The target surface treated here is built entirely from helices, and it poses a mixed chemical problem. Its middle is greasy, with F91, F113, V116 and W117 offering broad nonpolar faces, while charged residues (E83, R94, R104, E108 and E120) stand among and around them. A binder must cover the nonpolar part without leaving the charged groups poorly matched. The target is a hemerythrin-like domain-containing protein from Rhodospirillaceae, and the binder is a nanobody. Both are numbered sequentially along the chain shown.

Target sequence: MGAWHDGMKVGIEQIDEDHRGLFSILHELDLAIHSGTFVGTEALADILCRMEAYARIHFSREEETQREVGYEGYEENRRQHTELLRTLEAFILRFRAEQVDDPRVTAETIRSFLMVWISEHIVKVDRKMRGRILPWSG

Starting nanobody: QVQLQESGGGLVQAGGSLRLSCKASGITISNNIMTWYRQAPGKERELVALIKKPPFTMTVDSVKGRFTISRDNVQNTVYLEMNNLKPEDTAVYYCNALDLLSAGTYWGQGTQVTVSS

In silico complex, binder last:
Amino acid sequence: MGAWHDGMKVGIEQIDEDHRGLFSILHELDLAIHSGTFVGTEALADILCRMEAYARIHFSREEETQREVGYEGYEENRRQHTELLRTLEAFILRFRAEQVDDPRVTAETIRSFLMVWISEHIVKVDRKMRGRILPWSG
Amino acid sequence: QVQLQESGGGLVQAGGSLRLSCKASGITISNNIMTWYRQAPGKERELVALIKKPPFTMTVDSVKGRFTISRDNVQNTVYLEMNNLKPEDTAVYYCNALDLLSAGTYWGQGTQVTVSS
Repeated sequence: MGAWHDGMKVGIEQIDEDHRGLFSILHELDLAIHSGTFVGTEALADILCRMEAYARIHFSREEETQREVGYEGYEENRRQHTELLRTLEAFILRFRAEQVDDPRVTAETIRSFLMVWISEHIVKVDRKMRGRILPWSG
Repeated sequence: QVQLQESGGGLVQAGGSLRLSCKASGITISNNIMTWYRQAPGKERELVALIKKPPFTMTVDSVKGRFTISRDNVQNTVYLEMNNLKPEDTAVYYCNALDLLSAGTYWGQGTQVTVSS
């Protein structure tokens, strides 16, 4: 659950590799949540921080491609990216400050939300972009 | 004051159906990740389903195809439609709200679901 599989490919090698990386970090989060000893809020914050950094690089790459090909969904996609990054930042700050009432449950909820968000992003947005990468072929 | 009020629990025969409701006040459900958790006696609380806004919904494998989460933003209410219930679904079901901007969390009081064999 949270692992990458070939059904998630969108056919752009660097973008597919970025998605695999995102799911790998989600798997780390899942292991940290379900370990026999709770790893603590700082460890959770560190994992989310790596998720944020990786996502920021991926989003920058995707947005540049979208601008280059004139993807009509660029503005909405960029808005969704900004919202996700702000969400991650808020949770990182809360975990580091130990201001999360139920850290394990909160981490589980965030991990599950991220899984759905990333999967929906792949299906809805990045797959549509695959058809746009070759503007001169059609 | 934030309040989550669950309702719709009860006793049902195996194979039966129930619909749980979670009415929120003091928060707007569309600004939150809304989640159903459950806790059977002697077990840890576990996630069952979550919704932010369509299509961002998920149900866990053990209830996939049997449970559906949905929401009504006008009524500020989240639902869990539970079909083909099994004795293993017996638990107290809790509604949870997680604010995506503040990371604040809120819990309901829980509603008992009992599935008799």

Every structure and every outcome below was computed, not measured; the effects are plausible predictions that no experiment has confirmed.

In the starting model, the binder's CDR2 covered much of the nonpolar surface: L50 lay against S112 and F113, F56 against V116, W117 and E120, and M58 against V116. K52 formed a salt bridge with E83 and also touched F113. From CDR3, L98 reached F91, T109 and I110, L100 met T87, and A103 sat against F91 and R94. I33 of CDR1 touched F113, and the framework residue Y37 hydrogen-bonded to T109 and to the backbone of V105.

### T35→Y / A103→L

This variant enlarged one side chain in CDR1 and one in CDR3, and it is predicted to diminish binding severely. In the starting design, T35 came only marginally near target T109, while A103 lay against F91 and R94. The model could not place either replacement dependably. Both new side chains are much larger than the old ones, so crowding is a likely cause, but the pair cannot show which mutation mattered more. The starting design remained the running best.

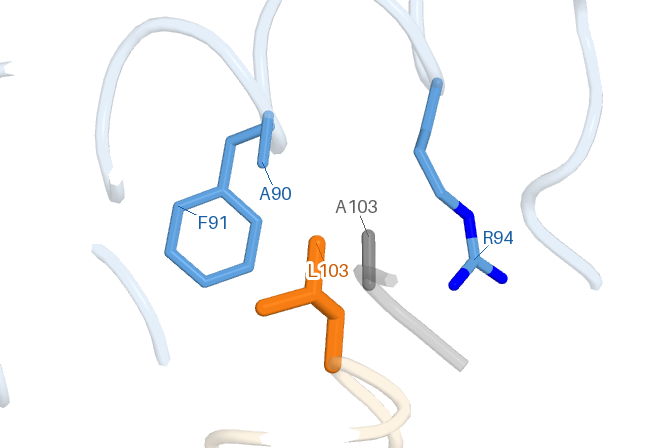
A103→L in close-up, with the old side chain in gray, the new one in orange and target residues A90, F91 and R94 in blue. These views use one predicted model apiece and draw its polar contacts as dashes; the text follows the consensus of the predictions, so the two can differ.

### L100→Y / S102→G

Two CDR3 mutations were combined here, and the variant underperforms the running best in silico. L100 had rested on T87; Y100 turned up against A90 and F91 instead. The backbone hydrogen bond from residue 102 to R94 disappeared, although L101 formed one in its place. Y37 lost its bond to the V105 backbone, and L98 lost its contact with I110. The larger, more polar tyrosine may have disturbed the neighboring contacts, but the glycine could have contributed too. Neither mutation was kept.

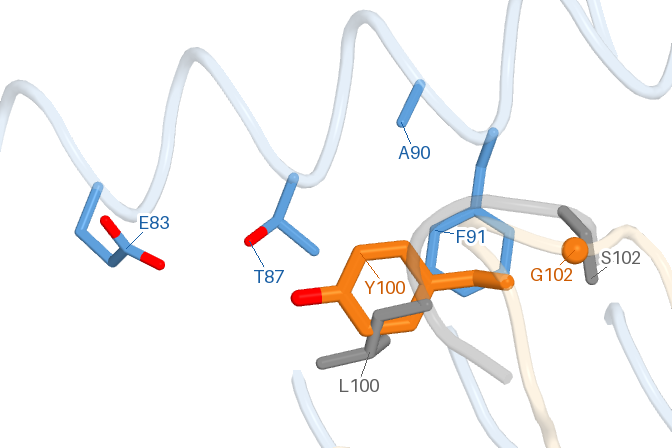
L100→Y and S102→G, with the old binder laid onto the new pose, near target residues E83, T87, A90 and F91.

### L100→M

With methionine alone at the same CDR3 position, predicted affinity rises. L100 had touched only T87, whereas M100 kept that contact and added F113. A plausible reason is that methionine is long and flexible while staying nonpolar, which suits a position beside an aromatic ring. This variant became the running best.

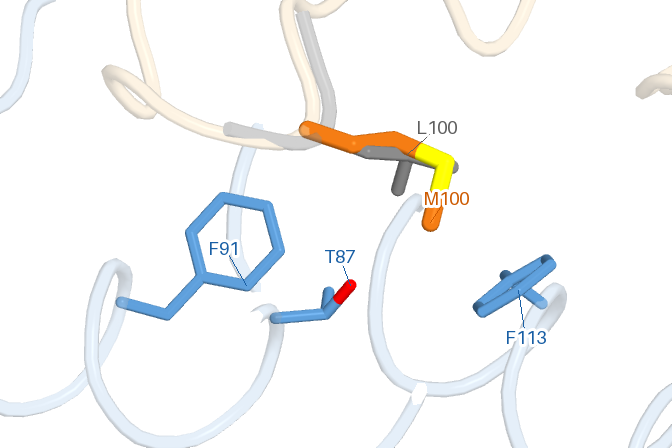
L100→M beside target residues T87, F91 and F113.

### G104→A

This mutation, a single added methyl group in CDR3, is predicted to be tolerated, with no real change in binding. Neither G104 nor A104 held a lasting contact with the target. L47 and P55 did gain contacts, with E108 and E120 respectively, but these brought no clear benefit. The running best kept G104.

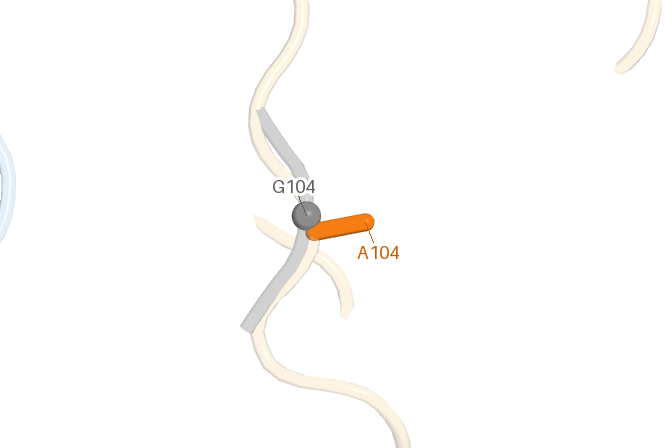
G104→A, where no target residue lies close enough to be drawn.

### L98→F / D99→M

Here an aromatic residue replaced L98 and a nonpolar one replaced the acidic D99, both in CDR3. The combination is predicted to be highly damaging. L98 had been in contact with F91, T106, T109 and I110, while D99 only skirted F91. In the variant, neither new side chain had a trustworthy position. A bulky ring may fit poorly where leucine sat, but the loss of charge at 99 is an equally open explanation. The running best was unchanged.

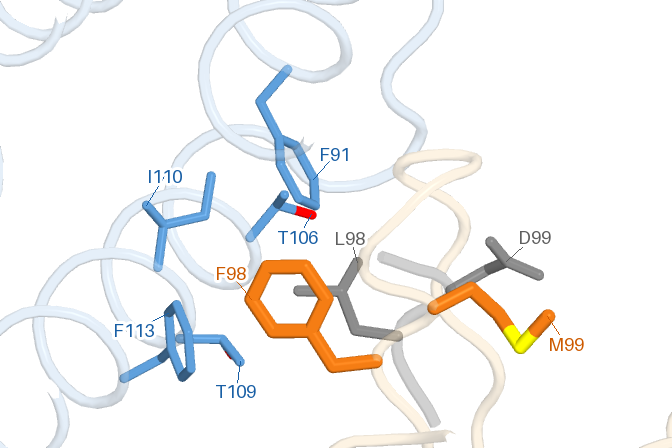
L98→F and D99→M near target residues F91, T106, T109, I110 and F113.

### L98→W

Tested without a partner, tryptophan at position 98 is expected to hurt binding badly. The leucine's contacts with F91, T106, T109 and I110 gave way to a pose the model could not support. Since tryptophan is also nonpolar, the likelier problem is its size: the space that held leucine probably could not admit a large aromatic side chain. L98 stayed in the running best.

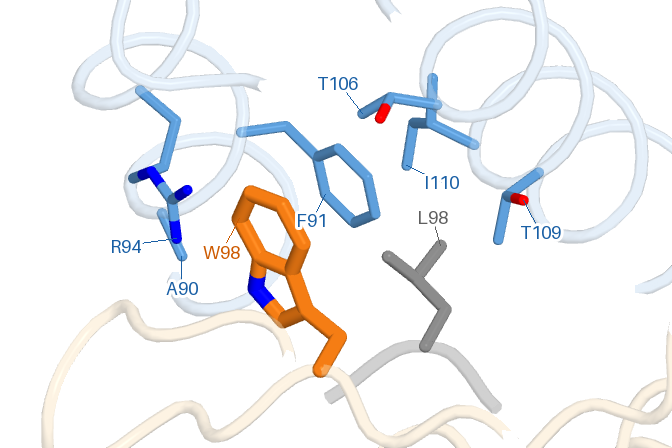
L98→W near target residues A90, F91, R94, T106, T109 and I110.

### G104→A / T105→E

Alanine returned at position 104, now joined by glutamate at 105, and this variant outperforms the running best in silico. T105 had been only loosely near D101 and T106. E105 hydrogen-bonded to T106 and rested against it, while A104 came near R94. Elsewhere, M100 gained a backbone hydrogen bond to T87 and Y37 gained one to the backbone of T109. Because alanine alone had made no real difference, the glutamate probably supplied much of the gain, though the two may have acted together. Both mutations were carried forward.

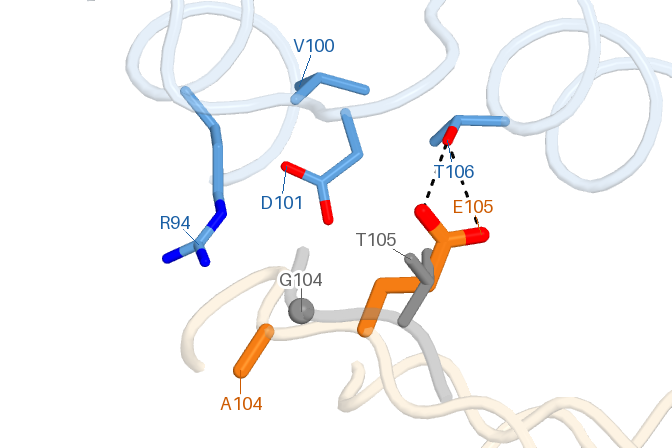
T105→E and G104→A near target residues R94, V100, D101 and T106.

### M58→G

Removing the M58 side chain from CDR2 is predicted to diminish binding. The methionine had covered V116, and glycine left only a trace of that contact. Y37 also lost its hydrogen bond to the T109 backbone, and E105 no longer rested on T106. The simplest inference is that V116 needs a nonpolar side chain over it, which glycine cannot provide. M58 was retained.

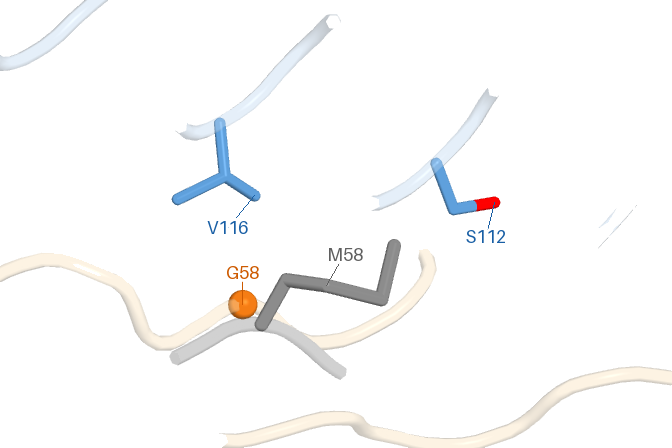
M58→G near target residues S112 and V116.

### K52→M

This CDR2 mutation exchanged a charged side chain for a nonpolar one of similar length, and it is predicted to be advantageous. K52 had bridged to E83 in the starting model, but in the running best its listed contact was with F113. M52 touched F113, V116 and W117. An uncharged side chain probably suits this nonpolar patch better than lysine does. K52→M joined the running best.

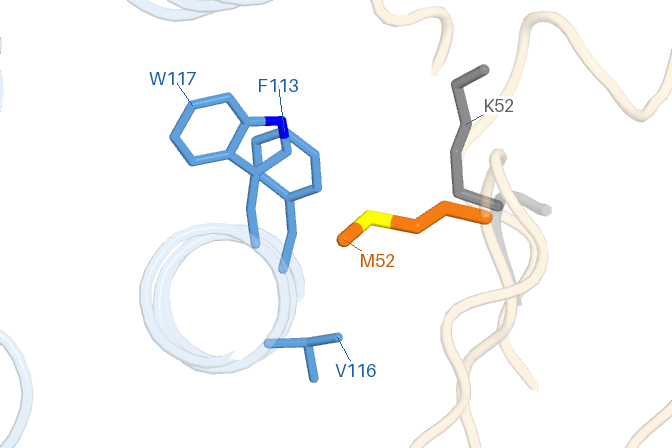
K52→M against target residues F113, V116 and W117.

### A104→R

Arginine at position 104 of CDR3 left predicted binding essentially level. A104 had only approached R94, whereas R104 lay directly against it. That added contact set two positive charges close together, and their repulsion may have offset whatever the larger side chain gained. The running best kept A104.

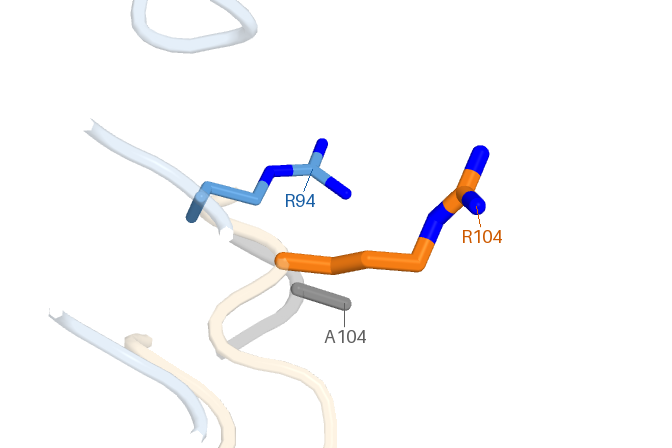
A104→R close to target residue R94.

### T35→Q

Glutamine in place of the CDR1 threonine is predicted to be strongly damaging. T35 made only slight contact with T109, yet the model found no reliable position for Q35. Glutamine, like the tyrosine tried here earlier, is larger than threonine, which suggests that the position has little room to spare. T35 remained.

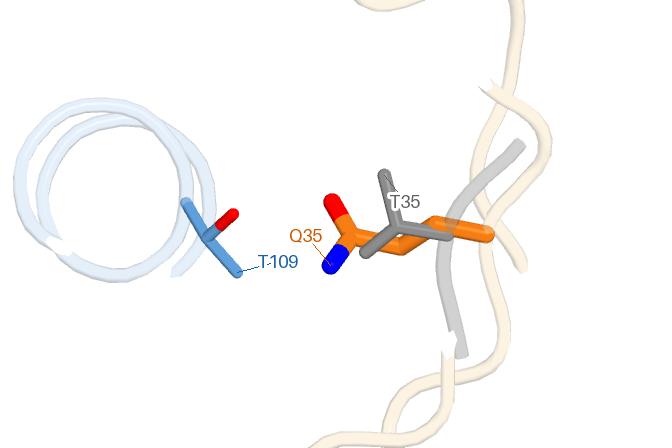
T35→Q near target residue T109.

### L50→D

Placing an acidic residue at position 50 of CDR2 sent predicted affinity down steeply. L50 had lain against S112 and F113; D50 had no dependable placement. A negative charge is a poor partner for the ring of F113, and this mismatch is the likely reason. The running best still carried L50.

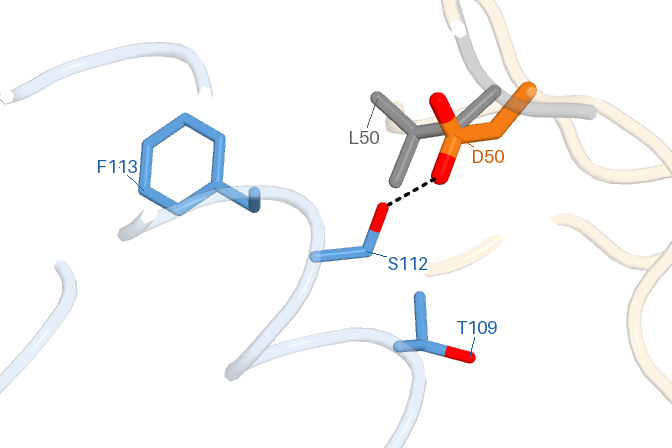
L50→D near target residues T109, S112 and F113.

### N96→T

This mutation near the start of CDR3 is predicted to be neutral. N96 had come only faintly near T109, and T96 had no lasting contact. With so little at stake on either side, the level result is unsurprising. N96 was kept.

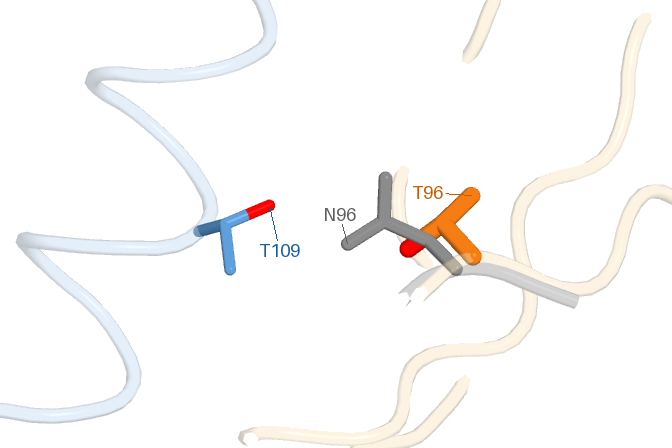
N96→T near target residue T109.

### T57→I / S102→M

One CDR2 and one CDR3 residue were made more nonpolar together, and the variant is expected to hurt binding severely. The contacts explain little of this. I57 stayed at the edge of V116, much as T57 had, and M102 remained near R94 but not A90. E44 even gained a salt bridge with R104. The cause, and each mutation's share of it, stays unresolved. Neither entered the running best.

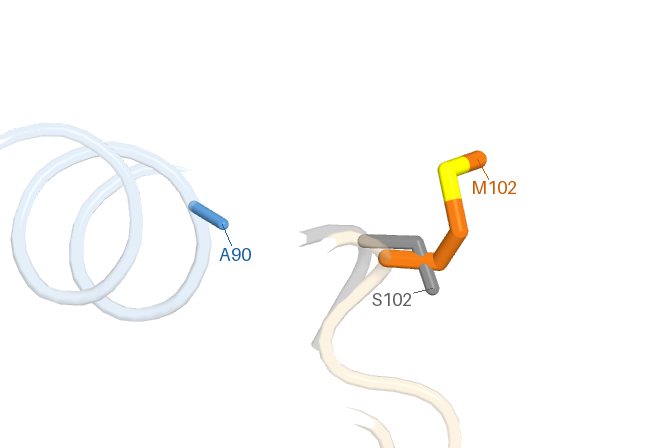
S102→M near target residue A90.

### K53→G

Deleting the K53 side chain from CDR2 is predicted to be tolerated, with binding about the same. The lysine had passed near E83 without a firm contact, and G53 had none. Its opposite charge to E83 evidently counted for little in the model. K53 stayed in place.

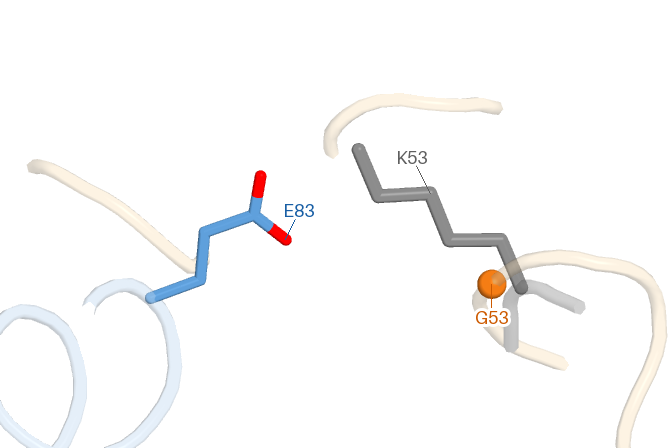
K53→G near target residue E83.

### L101→F / A103→S

This CDR3 pair underperforms the running best in silico. L101 had only grazed A90, whereas F101 lay against E83. S103 kept the contacts of A103 with A90, F91 and R94 and added a backbone hydrogen bond to R94. An aromatic ring beside an acidic group is a weak match, which may account for the decline, but the serine was not tested separately. The running best did not change.

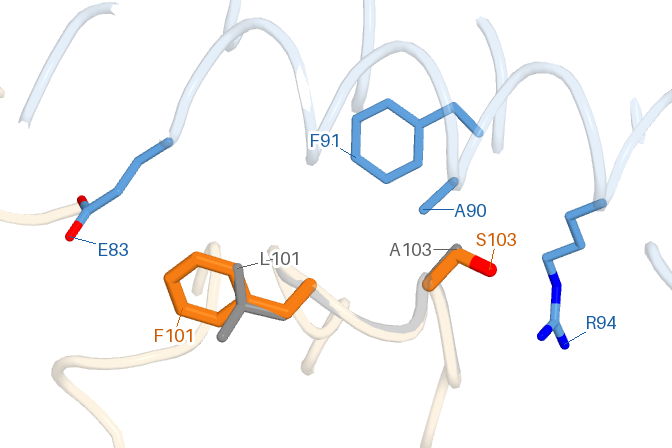
A103→S and L101→F near target residues E83, A90, F91 and R94.

### F56→S / A103→G

The last variant made two side chains smaller, one in CDR2 and one in CDR3, and it is predicted to boost binding. F56 had covered V116, W117 and E120; S56 gave up that broad contact for a hydrogen bond to E120. G103 made only light contact with A90, F91 and R94, where A103 had rested on them. A small polar group may suit acidic E120 better than a ring does, but the pair leaves each mutation's contribution unknown. Both were accepted.

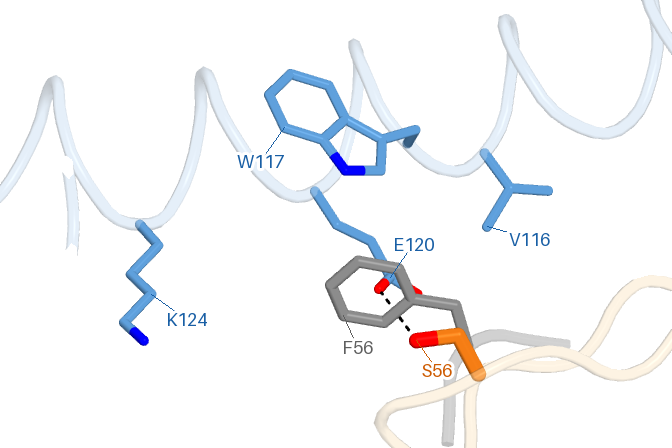
F56→S near target residues V116, W117, E120 and K124.

### The final design and what this target wants

The best design overall carried K52→M, F56→S, L100→M, A103→G, G104→A and T105→E, and its predicted binding was far better than that of the starting design.

Final nanobody: QVQLQESGGGLVQAGGSLRLSCKASGITISNNIMTWYRQAPGKERELVALIMKPPSTMTVDSVKGRFTISRDNVQNTVYLEMNNLKPEDTAVYYCNALDMLSGAEYWGQGTQVTVSS

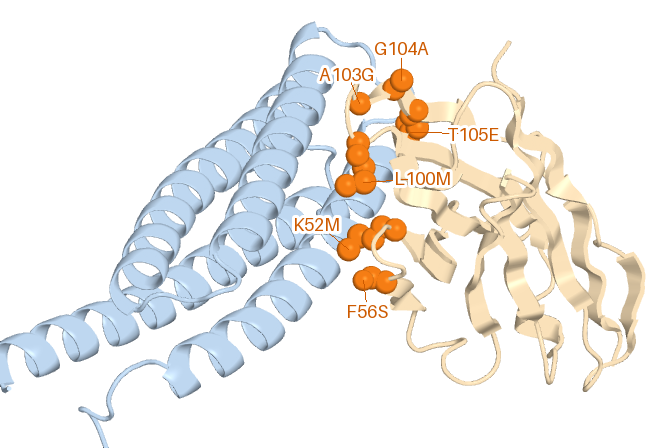
The whole final complex, with the target in pale blue, the binder in pale orange and the side chains that differ from the start as orange spheres.

The predictions favored a nonpolar core with selective polar contacts around it. Around F113, V116 and W117, they favored leucine at 50 and methionine at 52 and 58; an acid at 50 or a bare glycine at 58 was costly. At 98, beside F91, T109 and I110, leucine was preferred, and large aromatic residues were best avoided. Methionine suited position 100, between T87 and F113.

At the polar edge, glutamate at 105 probably helped through T106, and serine at 56 may have done so through E120, though each arrived with a partner. Position 35 favored the compact threonine over larger residues. Position 103 appeared in a successful pair as glycine and in unsuccessful pairs as leucine and serine, so a preference for small size there is only tentative. Arginine at 104 gained nothing beside R94, and positions 53 and 96 tolerated the changes tried. The severe loss with T57→I and S102→M remains a reason for caution at both positions, without a chemical rule to explain it.